The binder covered a helical surface of Stage V sporulation protein S from Thermotogota. Alanine, glycines, valines and a phenylalanine formed a largely nonpolar patch there, bordered by polar and charged side chains.

Target sequence: MEILKVSSKSSPNKVAGAIVGSLKKNEKVEIQAIGAGAVNQASKSLAVARRFLEQEGLDLYVVPAFIEIQIGNETRTGISFKVYLQKSESKN

Starting nanobody (VHH) sequence: QLQLVESGGGLVQAGGSMRLSCAASRNVDIYFMGWHRQAPGKQRELVAKILGSYTLYADSVKGRFTISRDNTKNTVYLQMNSLKVEDTAVYYCAAVPSSSGEEYWGQGTQVTVSS

Backbone model:
């Protein structure tokens, strides 16, 4: 599964473009974020990706989990968002 | 309020090239941008759209058209190569917000491809 690492300084549009690209290619992607700022940017990126995908009858769903991430000599607790492509439901 | 102004259209011979520009009145970082076109008697159709580095094109223009953006100028471009008479249309720039909200559209620029 492709992994996208997001920081508090990440651009939601750039991350969303990467999400869409990975979903179109592999139907799945993982986002990793450490800390509230990064989680905020990851969440915004997911919302942007959904808006882009909906024009094509597509959507996504997300399964979050805690993970341990190695940064240099340090291990940090972060959030993994496993993201999966799906078809939009026909809308009422 | 976001305003979009297209420029660069005009008359071009088949096989020629043209670049359209779309200037935004303010920063568009929270929008994805696109080009649409409408030929006489036809419905408006997507030509290309861009989100970050990801680009998507209509099948009819793949390999001939390139969408790009310059965030420092709040400008989106459409490079059109190998133009065909069938590309004749009014070309519109669109900005779609990340949230649920109103899409913004330019006034359009005419592209006419003569044989």
């Amino acid at each position: 599964m492709e992994i996208l690492k997001v920081s508090s300084k990440s651009s939601p549009n750039k991350v969303a473009g990467a999400i869409v690209g990975s979903l179109k290619k592999n139907e799945k992607v993982e986002i990793q974020a450490i800390g509230a700022g990064a989680v905020n940017q990851a969440s915004k990126s997911l919302a942007v990706a959904r808006r882009f995908l909906e024009q094509e009858g597509l959507d996504l769903y997300v399964v979050p989990a805690f993970i341990e991430i190695q940064i240099g000599n340090e291990t940090r607790t972060g959030i993994s968002f496993k993201v999966y492509l799906q078809k939009s439901e026909s809308k009422n | 309020q976001l305003q979009l102004v297209e420029s660069g259209g005009g008359l071009v011979q088949a096989g020629g090239s043209m670049r359209l520009s779309c200037a935004a009145s303010r920063n568009v970082d929270i929008y994805f941008m696109g080009w649409h076109r409408q030929a006489p008697g036809k419905q408006r159709e997507l030509v290309a759209k861009i989100l970050g580095s990801y680009t998507l094109y209509a099948d009819s223009v793949k390999g001939r058209f390139t969408i790009s953006r310059d965030n420092t100028k709040n400008t989106v471009y459409l490079q059109m190569n190998s133009l065909k008479v069938e590309d004749t249309a009014v070309y519109y720039c669109a900005a779609v917000p990340s949230s649920s909200g109103e899409e913004y559209w330019g006034q359009g620029t005419q592209v006419t491809v003569s044989s």

All structures and binding effects were computed, and none was measured. Numbering runs sequentially along each chain and follows no antibody scheme.

In the starting model, the binder's CDR1 met target Asn13 and set Phe32 against target Arg51, Phe52 and Gln55. In CDR2, Leu51 and Tyr54 covered the nonpolar patch and Lys49 formed a salt bridge with target Glu56, while the CDR3 backbone hydrogen-bonded to target Arg51. This design was the first baseline, meaning the best design so far, on which each step was built. Replacements always refer to the binder.

G52M, in CDR2, was predicted to weaken binding greatly. The glycine had only grazed target Asn13 and Lys14, and with methionine the binder could not be placed reliably. A long side chain may have had no room so close to the target helix.

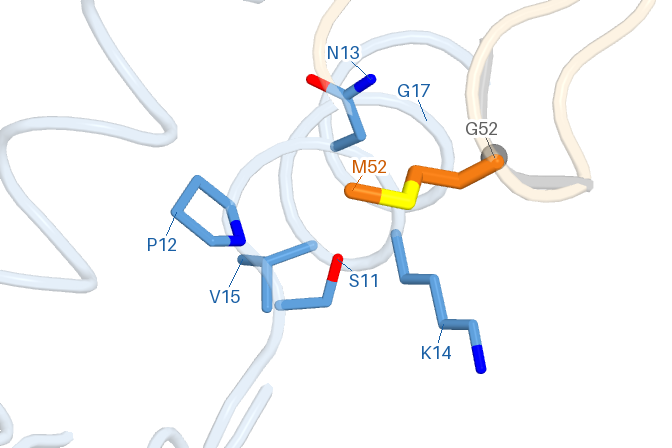
G52M laid onto the earlier pose near target Asn13 and Lys14, with the old residue in gray, the new one in orange and target residues in blue. Here and below, any dashes link polar atoms that lie close in one sampled model; the description keeps to bonds found in a majority of the models.

With G52A, the modelled interface also deteriorated sharply, and no dependable pose emerged. Since even a methyl group was costly, the position probably needed either minimal bulk or a backbone conformation that glycine adopts more readily than other residues.

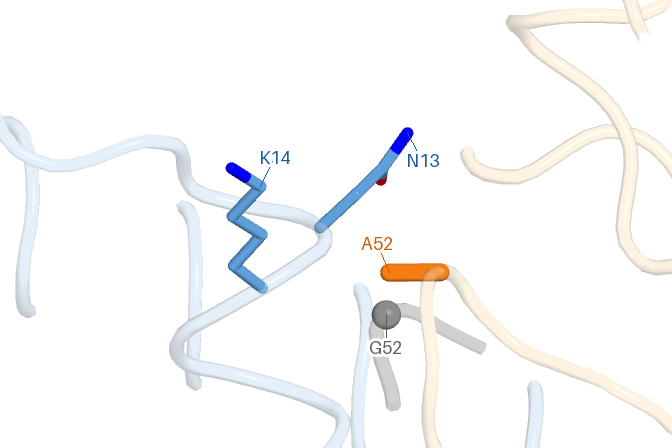
G52A beside target Asn13 and Lys14.

The CDR1 replacement F32Q brought a large loss in predicted binding. The binder's ring had rested against target Arg51, Phe52 and Gln55, whereas the glutamine variant had no trustworthy placement. A flexible, polar amide was presumably a poor substitute for a flat aromatic face.

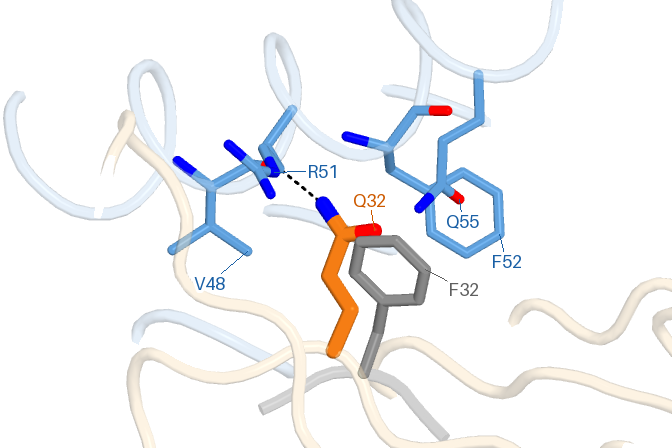
F32Q with target Val48, Arg51, Phe52 and Gln55.

F32L likewise made the modelled interface much worse. Leucine kept the contact with target Phe52 but no longer reached Arg51 or Gln55, and binder Ser99 lost its backbone hydrogen bond to that arginine. A new backbone bond from binder Gly52 to target Asn13 and contact between binder Leu56 and target Phe52 did not compensate. Hydrophobicity alone seemed insufficient at position 32.

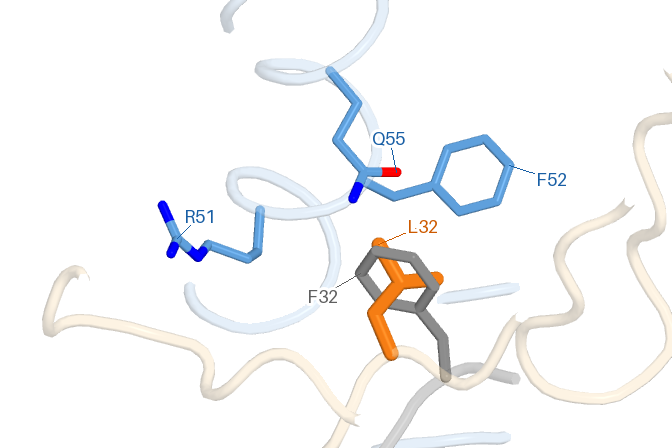
F32L with target Arg51, Phe52 and Gln55.

The next step combined L51F in CDR2 with P97L and S98I in CDR3, and predicted binding weakened severely. Binder Leu51 had nestled among target Asn13, Ala16, Gly17, Val48 and Phe52. In CDR3, the Pro97 backbone had bonded to target Arg51, and Ser98 had leaned on target Val48. Extra bulk may have crowded these sites, but the pose was uncertain and no single replacement could be blamed.

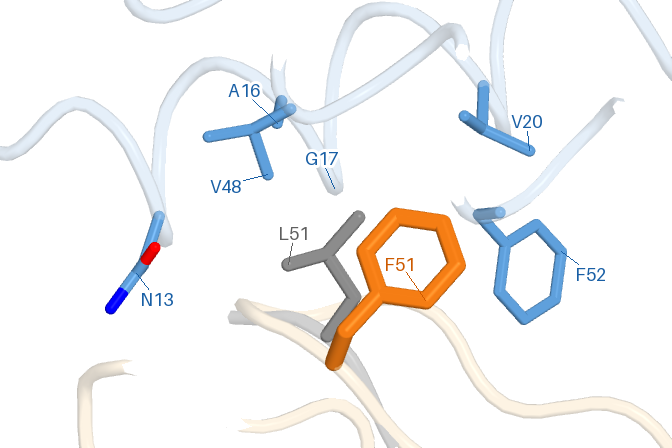
L51F among target Asn13, Ala16, Gly17, Val48 and Phe52.

I30K and Y31D in CDR1, together with L56R in CDR2, caused the modelled interface to deteriorate markedly. Binder Ile30 had just brushed target Asn13, to which the Tyr31 backbone was hydrogen-bonded, and binder Leu56 had lain at the fringe of target Lys24 and Glu56. All three positions became charged at once, and without a credible pose their effects could not be separated.

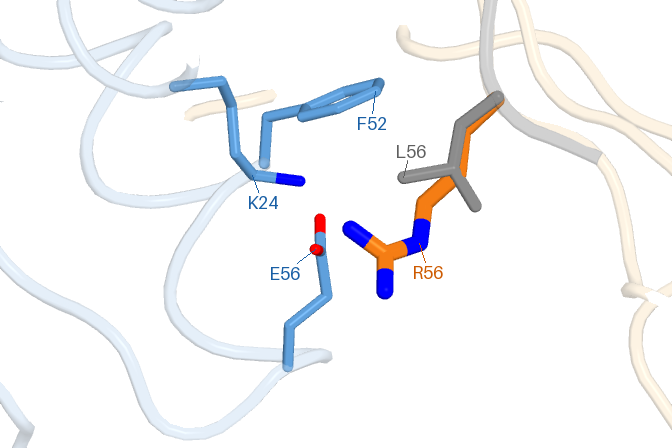
L56R superimposed on the earlier pose near target Lys24, Phe52 and Glu56.

The combination of I30M, G52R and L56P was predicted to bind far more weakly. The original residues had made only glancing contacts, yet the variant could not be positioned with confidence. Losing binder Gly52 was a plausible cause, given the single replacements there, although proline could also have distorted CDR2.

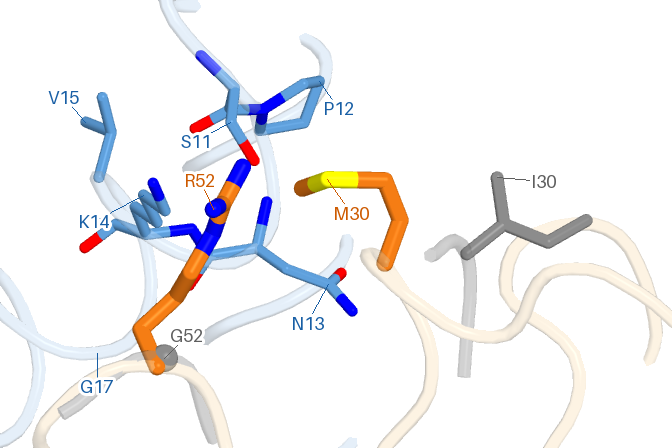
I30M and G52R laid onto the earlier pose beside target Pro12, Asn13 and Lys14.

L51Y on its own greatly weakened predicted binding. The leucine's close fit between target Ala16, Gly17, Val48 and Phe52 gave way to an unresolved pose. Tyrosine was probably too large for that space, and its hydroxyl would have had few partners in such nonpolar surroundings.

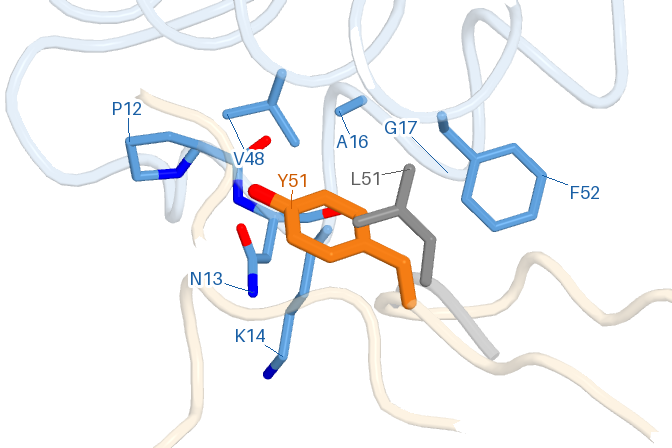
L51Y overlaid on the earlier pose among target Ala16, Gly17, Val48 and Phe52.

With S98G in CDR3, the modelled interface improved greatly, and the variant became the baseline. Serine had pressed against target Val48, whereas glycine only skimmed target Ala47, Val48 and Arg51. The hydrogen bonding between binder Asp29 and target Asn13 also changed. These contacts did not explain the gain; a smaller, more flexible residue may have let the loop settle with less strain.

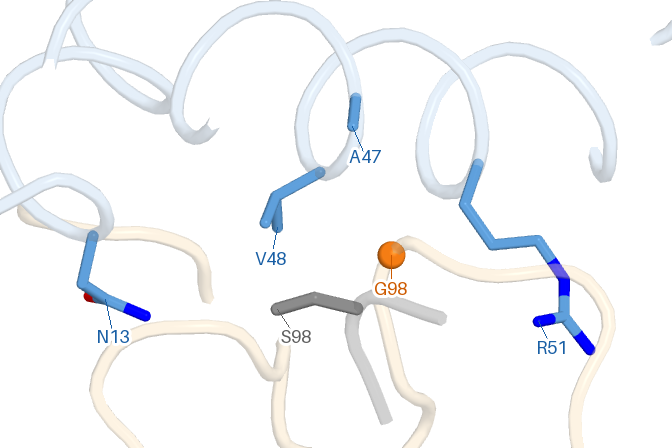
S98G near target Ala47, Val48 and Arg51.

L56W left predicted binding about the same. Leucine in this baseline already lay against target Glu56, and tryptophan kept that contact while adding a hydrogen bond to it. A bond at the rim of an interface competes with water, which may be why it earned so little. The baseline kept its leucine.

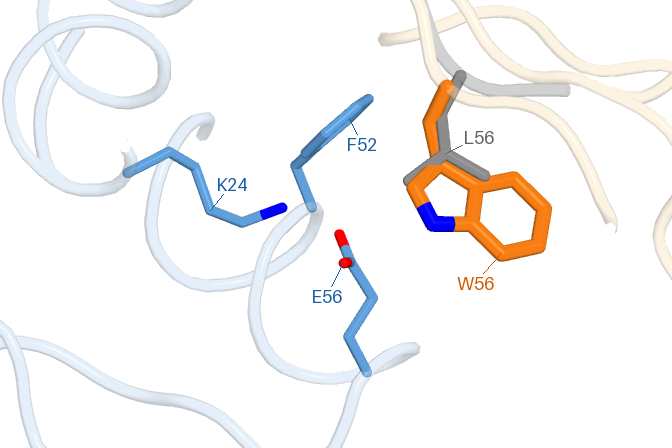
L56W with target Lys24, Phe52 and Glu56.

When L51R, Y54F and S99R were made together, the modelled interface deteriorated drastically, leaving no reliable pose. Arginine put a charge in the largely nonpolar seat of binder Leu51, and phenylalanine removed the hydroxyl through which Tyr54 could bond to target Lys24. Binder Ser99 had held target Arg51 through its backbone, and arginine there risked repulsion. Any of these could have contributed.

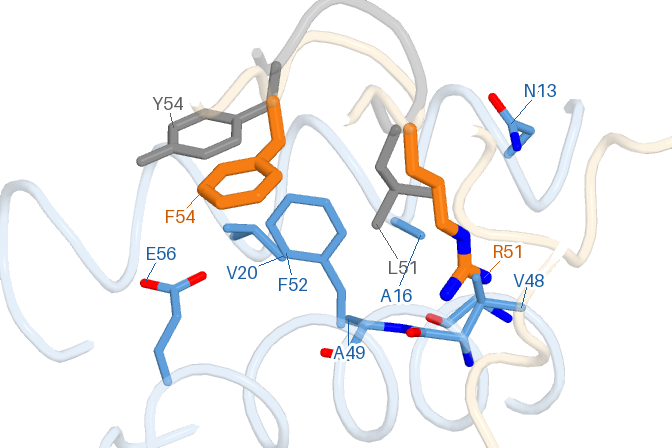
L51R and Y54F laid onto the earlier pose near target Ala16, Val20, Val48 and Phe52.

F32I was predicted to weaken binding substantially. Isoleucine still touched target Arg51 and Phe52 but gave up Gln55, and binder Ile30 lost contact with target Pro12. As with leucine, a branched aliphatic side chain apparently could not span the surface that the ring covered.

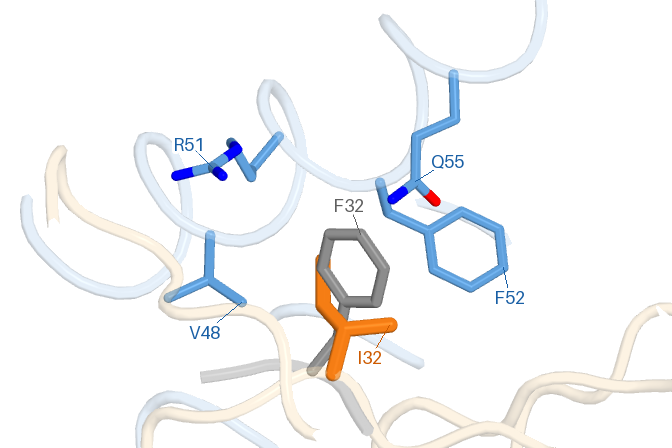
F32I with target Val48, Arg51, Phe52 and Gln55.

A CDR1 step comprising V28Y, D29Y and F32Q produced a steep fall in predicted binding. Binder Val28 had scarcely met target Asn13, but Asp29 had hydrogen-bonded to target Ser11 and, backbone to backbone, to Asn13. No convincing pose remained. F32Q had already been damaging alone, so the result said little about the two tyrosines.

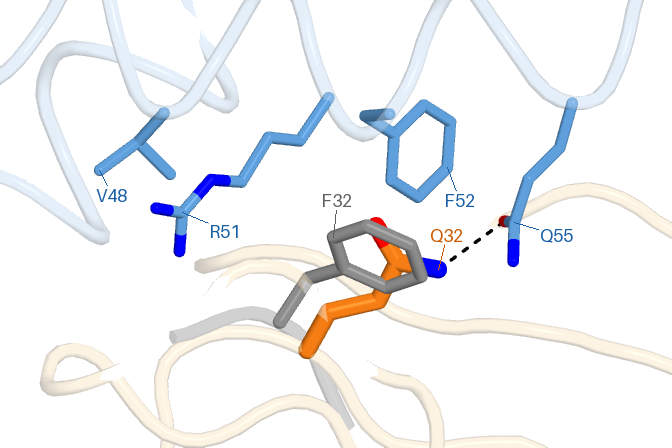
F32Q from the combined step, with target Arg51, Phe52 and Gln55.

Y31D, G98S and S99G together made the modelled interface far worse, and the binder shifted on the target. Its Asp31 lay against target Asn13 and Lys14, while Ser98 now touched target Pro12 and bonded to Asn13. The backbone bonds from binder position 31 to target Asn13 and from position 99 to target Arg51 disappeared, as did the contact between binder Phe32 and target Gln55. The new contacts seemed to belong to a poorer overall arrangement.

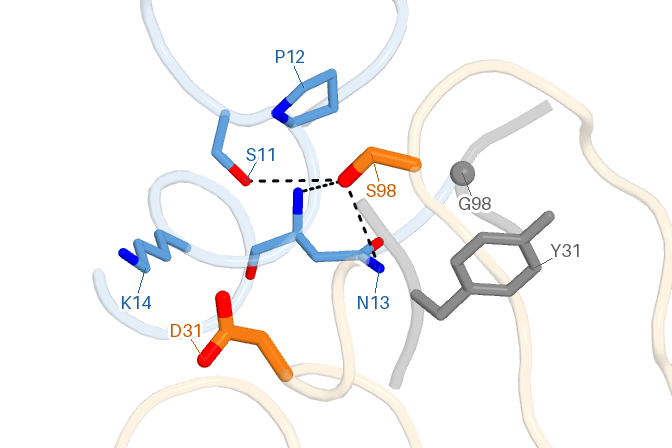
G98S and Y31D near target Pro12, Asn13 and Lys14, with the old binder laid onto the new pose.

I30D, L56W and P97L together were predicted to strengthen binding, and all three entered the baseline. Binder position 30 exchanged contact with target Pro12 for a backbone hydrogen bond to Asn13, and Trp56 again touched and bonded to target Glu56. Binder Leu97 gave up the backbone bond that proline had made to target Arg51. Elsewhere, binder Lys49 gained packing against target Glu56 and framework Leu46 reached target Gln55, while bonds from binder Asp29 to target Ser11 and from binder Gly52 to target Asn13 were lost. L56W had been neutral alone, so the gain presumably involved the other replacements or the combination.

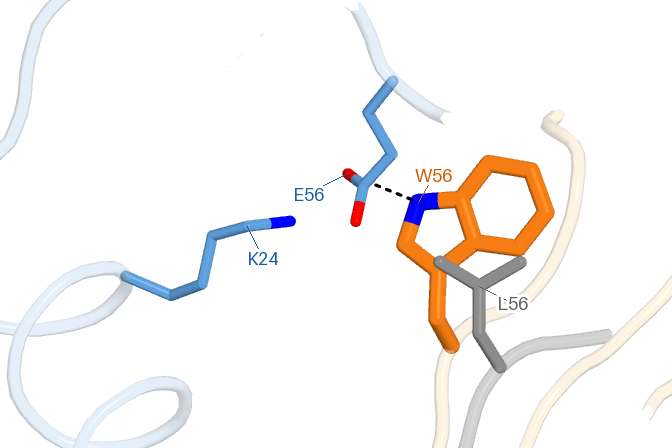
L56W from the combined step, beside target Lys24 and Glu56.

With D29S, L51V and Y54L, the modelled interface deteriorated severely and the binder's placement became uncertain. Its Asp29 had bonded to target Asn13 through the backbone, while Leu51 and Tyr54 had covered the patch from target Ala16 to Gly21 and across to Phe52. Shrinking both CDR2 residues may have left that surface underfilled, though neither replacement was tested alone.

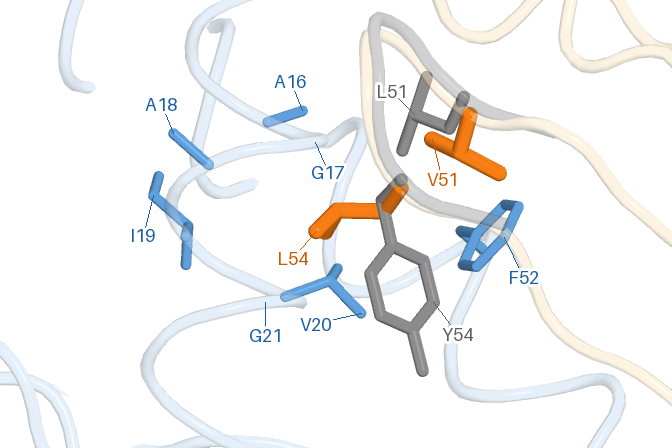
Y54L and L51V overlaid on the earlier pose near target Ala16, Gly17, Val20, Gly21 and Phe52.

W56R, G98S and S99G weakened predicted binding. Binder Arg56 formed a salt bridge with target Glu56 but also came close to the like charge of target Lys24. Binder Ser98 touched target Val48 and bonded to Asn13, and both replaced CDR3 residues made backbone bonds to target Arg51. However, binder Tyr54 lost its bond to target Lys24, Asp30 its bond to target Asn13, and Leu46 its contact with target Gln55. Charge repulsion and the return of serine were both plausible costs.

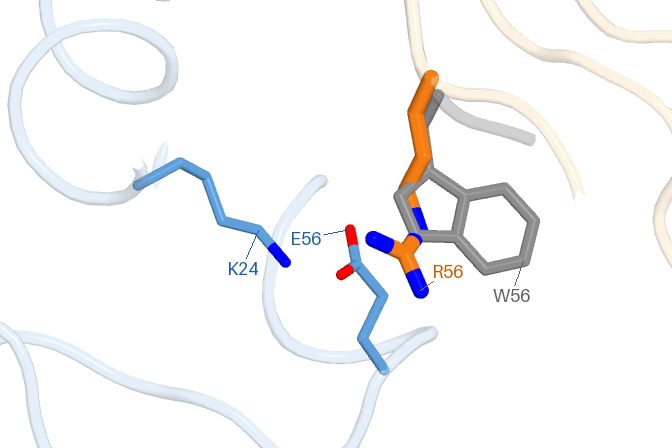
W56R with target Lys24 and Glu56.

Y54I led to a large drop in predicted binding. Isoleucine retained contact with target Gly17, Val20 and Gly21, but lost target Phe52 and both the packing and the hydrogen bond with Lys24. Binder Leu46 also parted from target Gln55. Glycines leave a helix face flat, and tyrosine probably suited this one by lying across it while reaching the neighboring side chains.

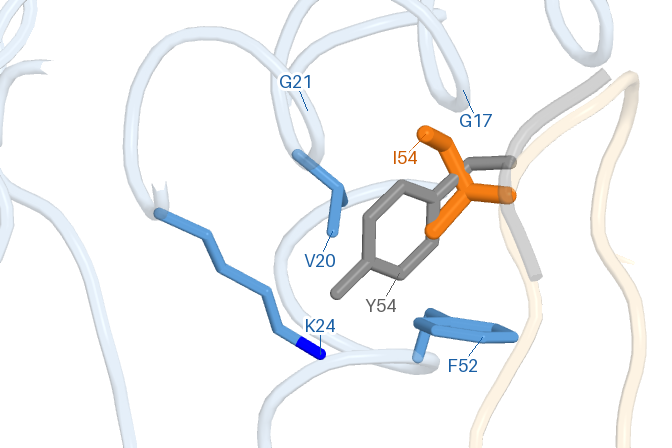
Y54I against target Gly17, Val20, Gly21, Lys24 and Phe52.

After S100W in CDR3, the modelled interface deteriorated. Serine and tryptophan each made only marginal contact with target Arg51, so the contacts offered no explanation. The large ring may have disturbed the loop without finding a surface to cover.

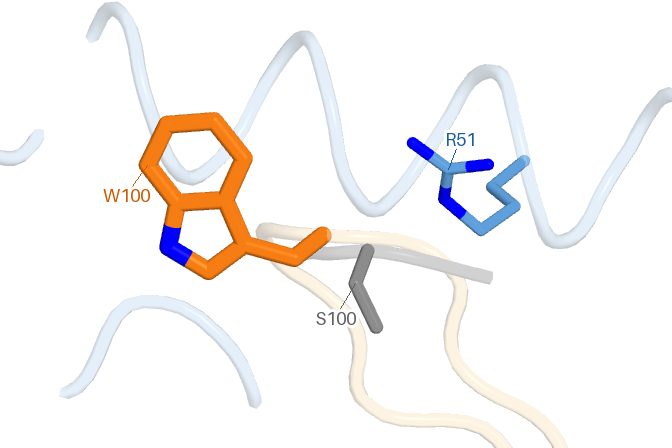
S100W beside target Arg51.

The best design overall carried S98G together with I30D, L56W and P97L. Its interface was modelled with confidence, and it was predicted to bind much more strongly than the start.

Final sequence: QLQLVESGGGLVQAGGSMRLSCAASRNVDDYFMGWHRQAPGKQRELVAKILGSYTWYADSVKGRFTISRDNTKNTVYLQMNSLKVEDTAVYYCAAVLGSSGEEYWGQGTQVTVSS

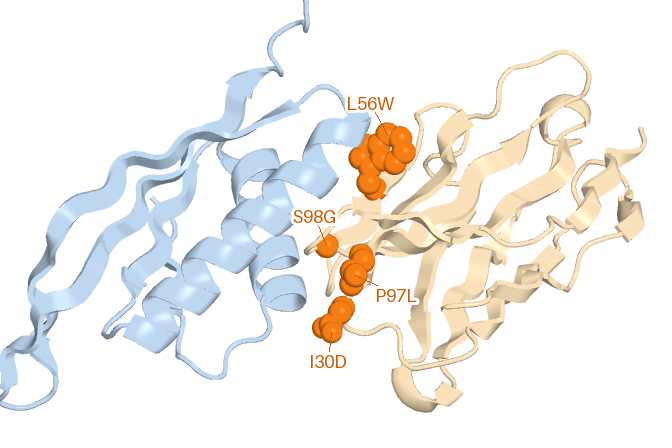
The whole final complex, with the target in pale blue, the binder in pale orange and side chains that differ from the start as orange spheres.

The predictions favored a binder that surrounded target Phe52 with three well-fitted side chains: an aromatic Phe32 that also reached target Arg51 and Gln55, a medium-sized aliphatic Leu51 between target Ala16 and Val48, and Tyr54 across the glycine-bearing helix face, bonded to target Lys24. Around this core, the backbone of binder residues 29 to 31 held target Asn13, and binder Lys49, which was never varied, engaged target Phe52, Gln55 and Glu56. Glycine was preferred at binder positions 52 and 98, the latter bonding to target Arg51 through its backbone in the final model. Binder Asp30, Trp56 and Leu97 were supported only as a set.

The predictions went against adding a side chain at binder position 52, replacing the rings at 32 or 54 with aliphatic groups, placing glutamine at 32, or introducing a large aromatic at 51 or 100. Arginine at 51 or 56 and valine at 51 appeared only in unfavorable combinations and remained suspect. On this surface, close fit and room for the loops seemed to matter more than additional contacts.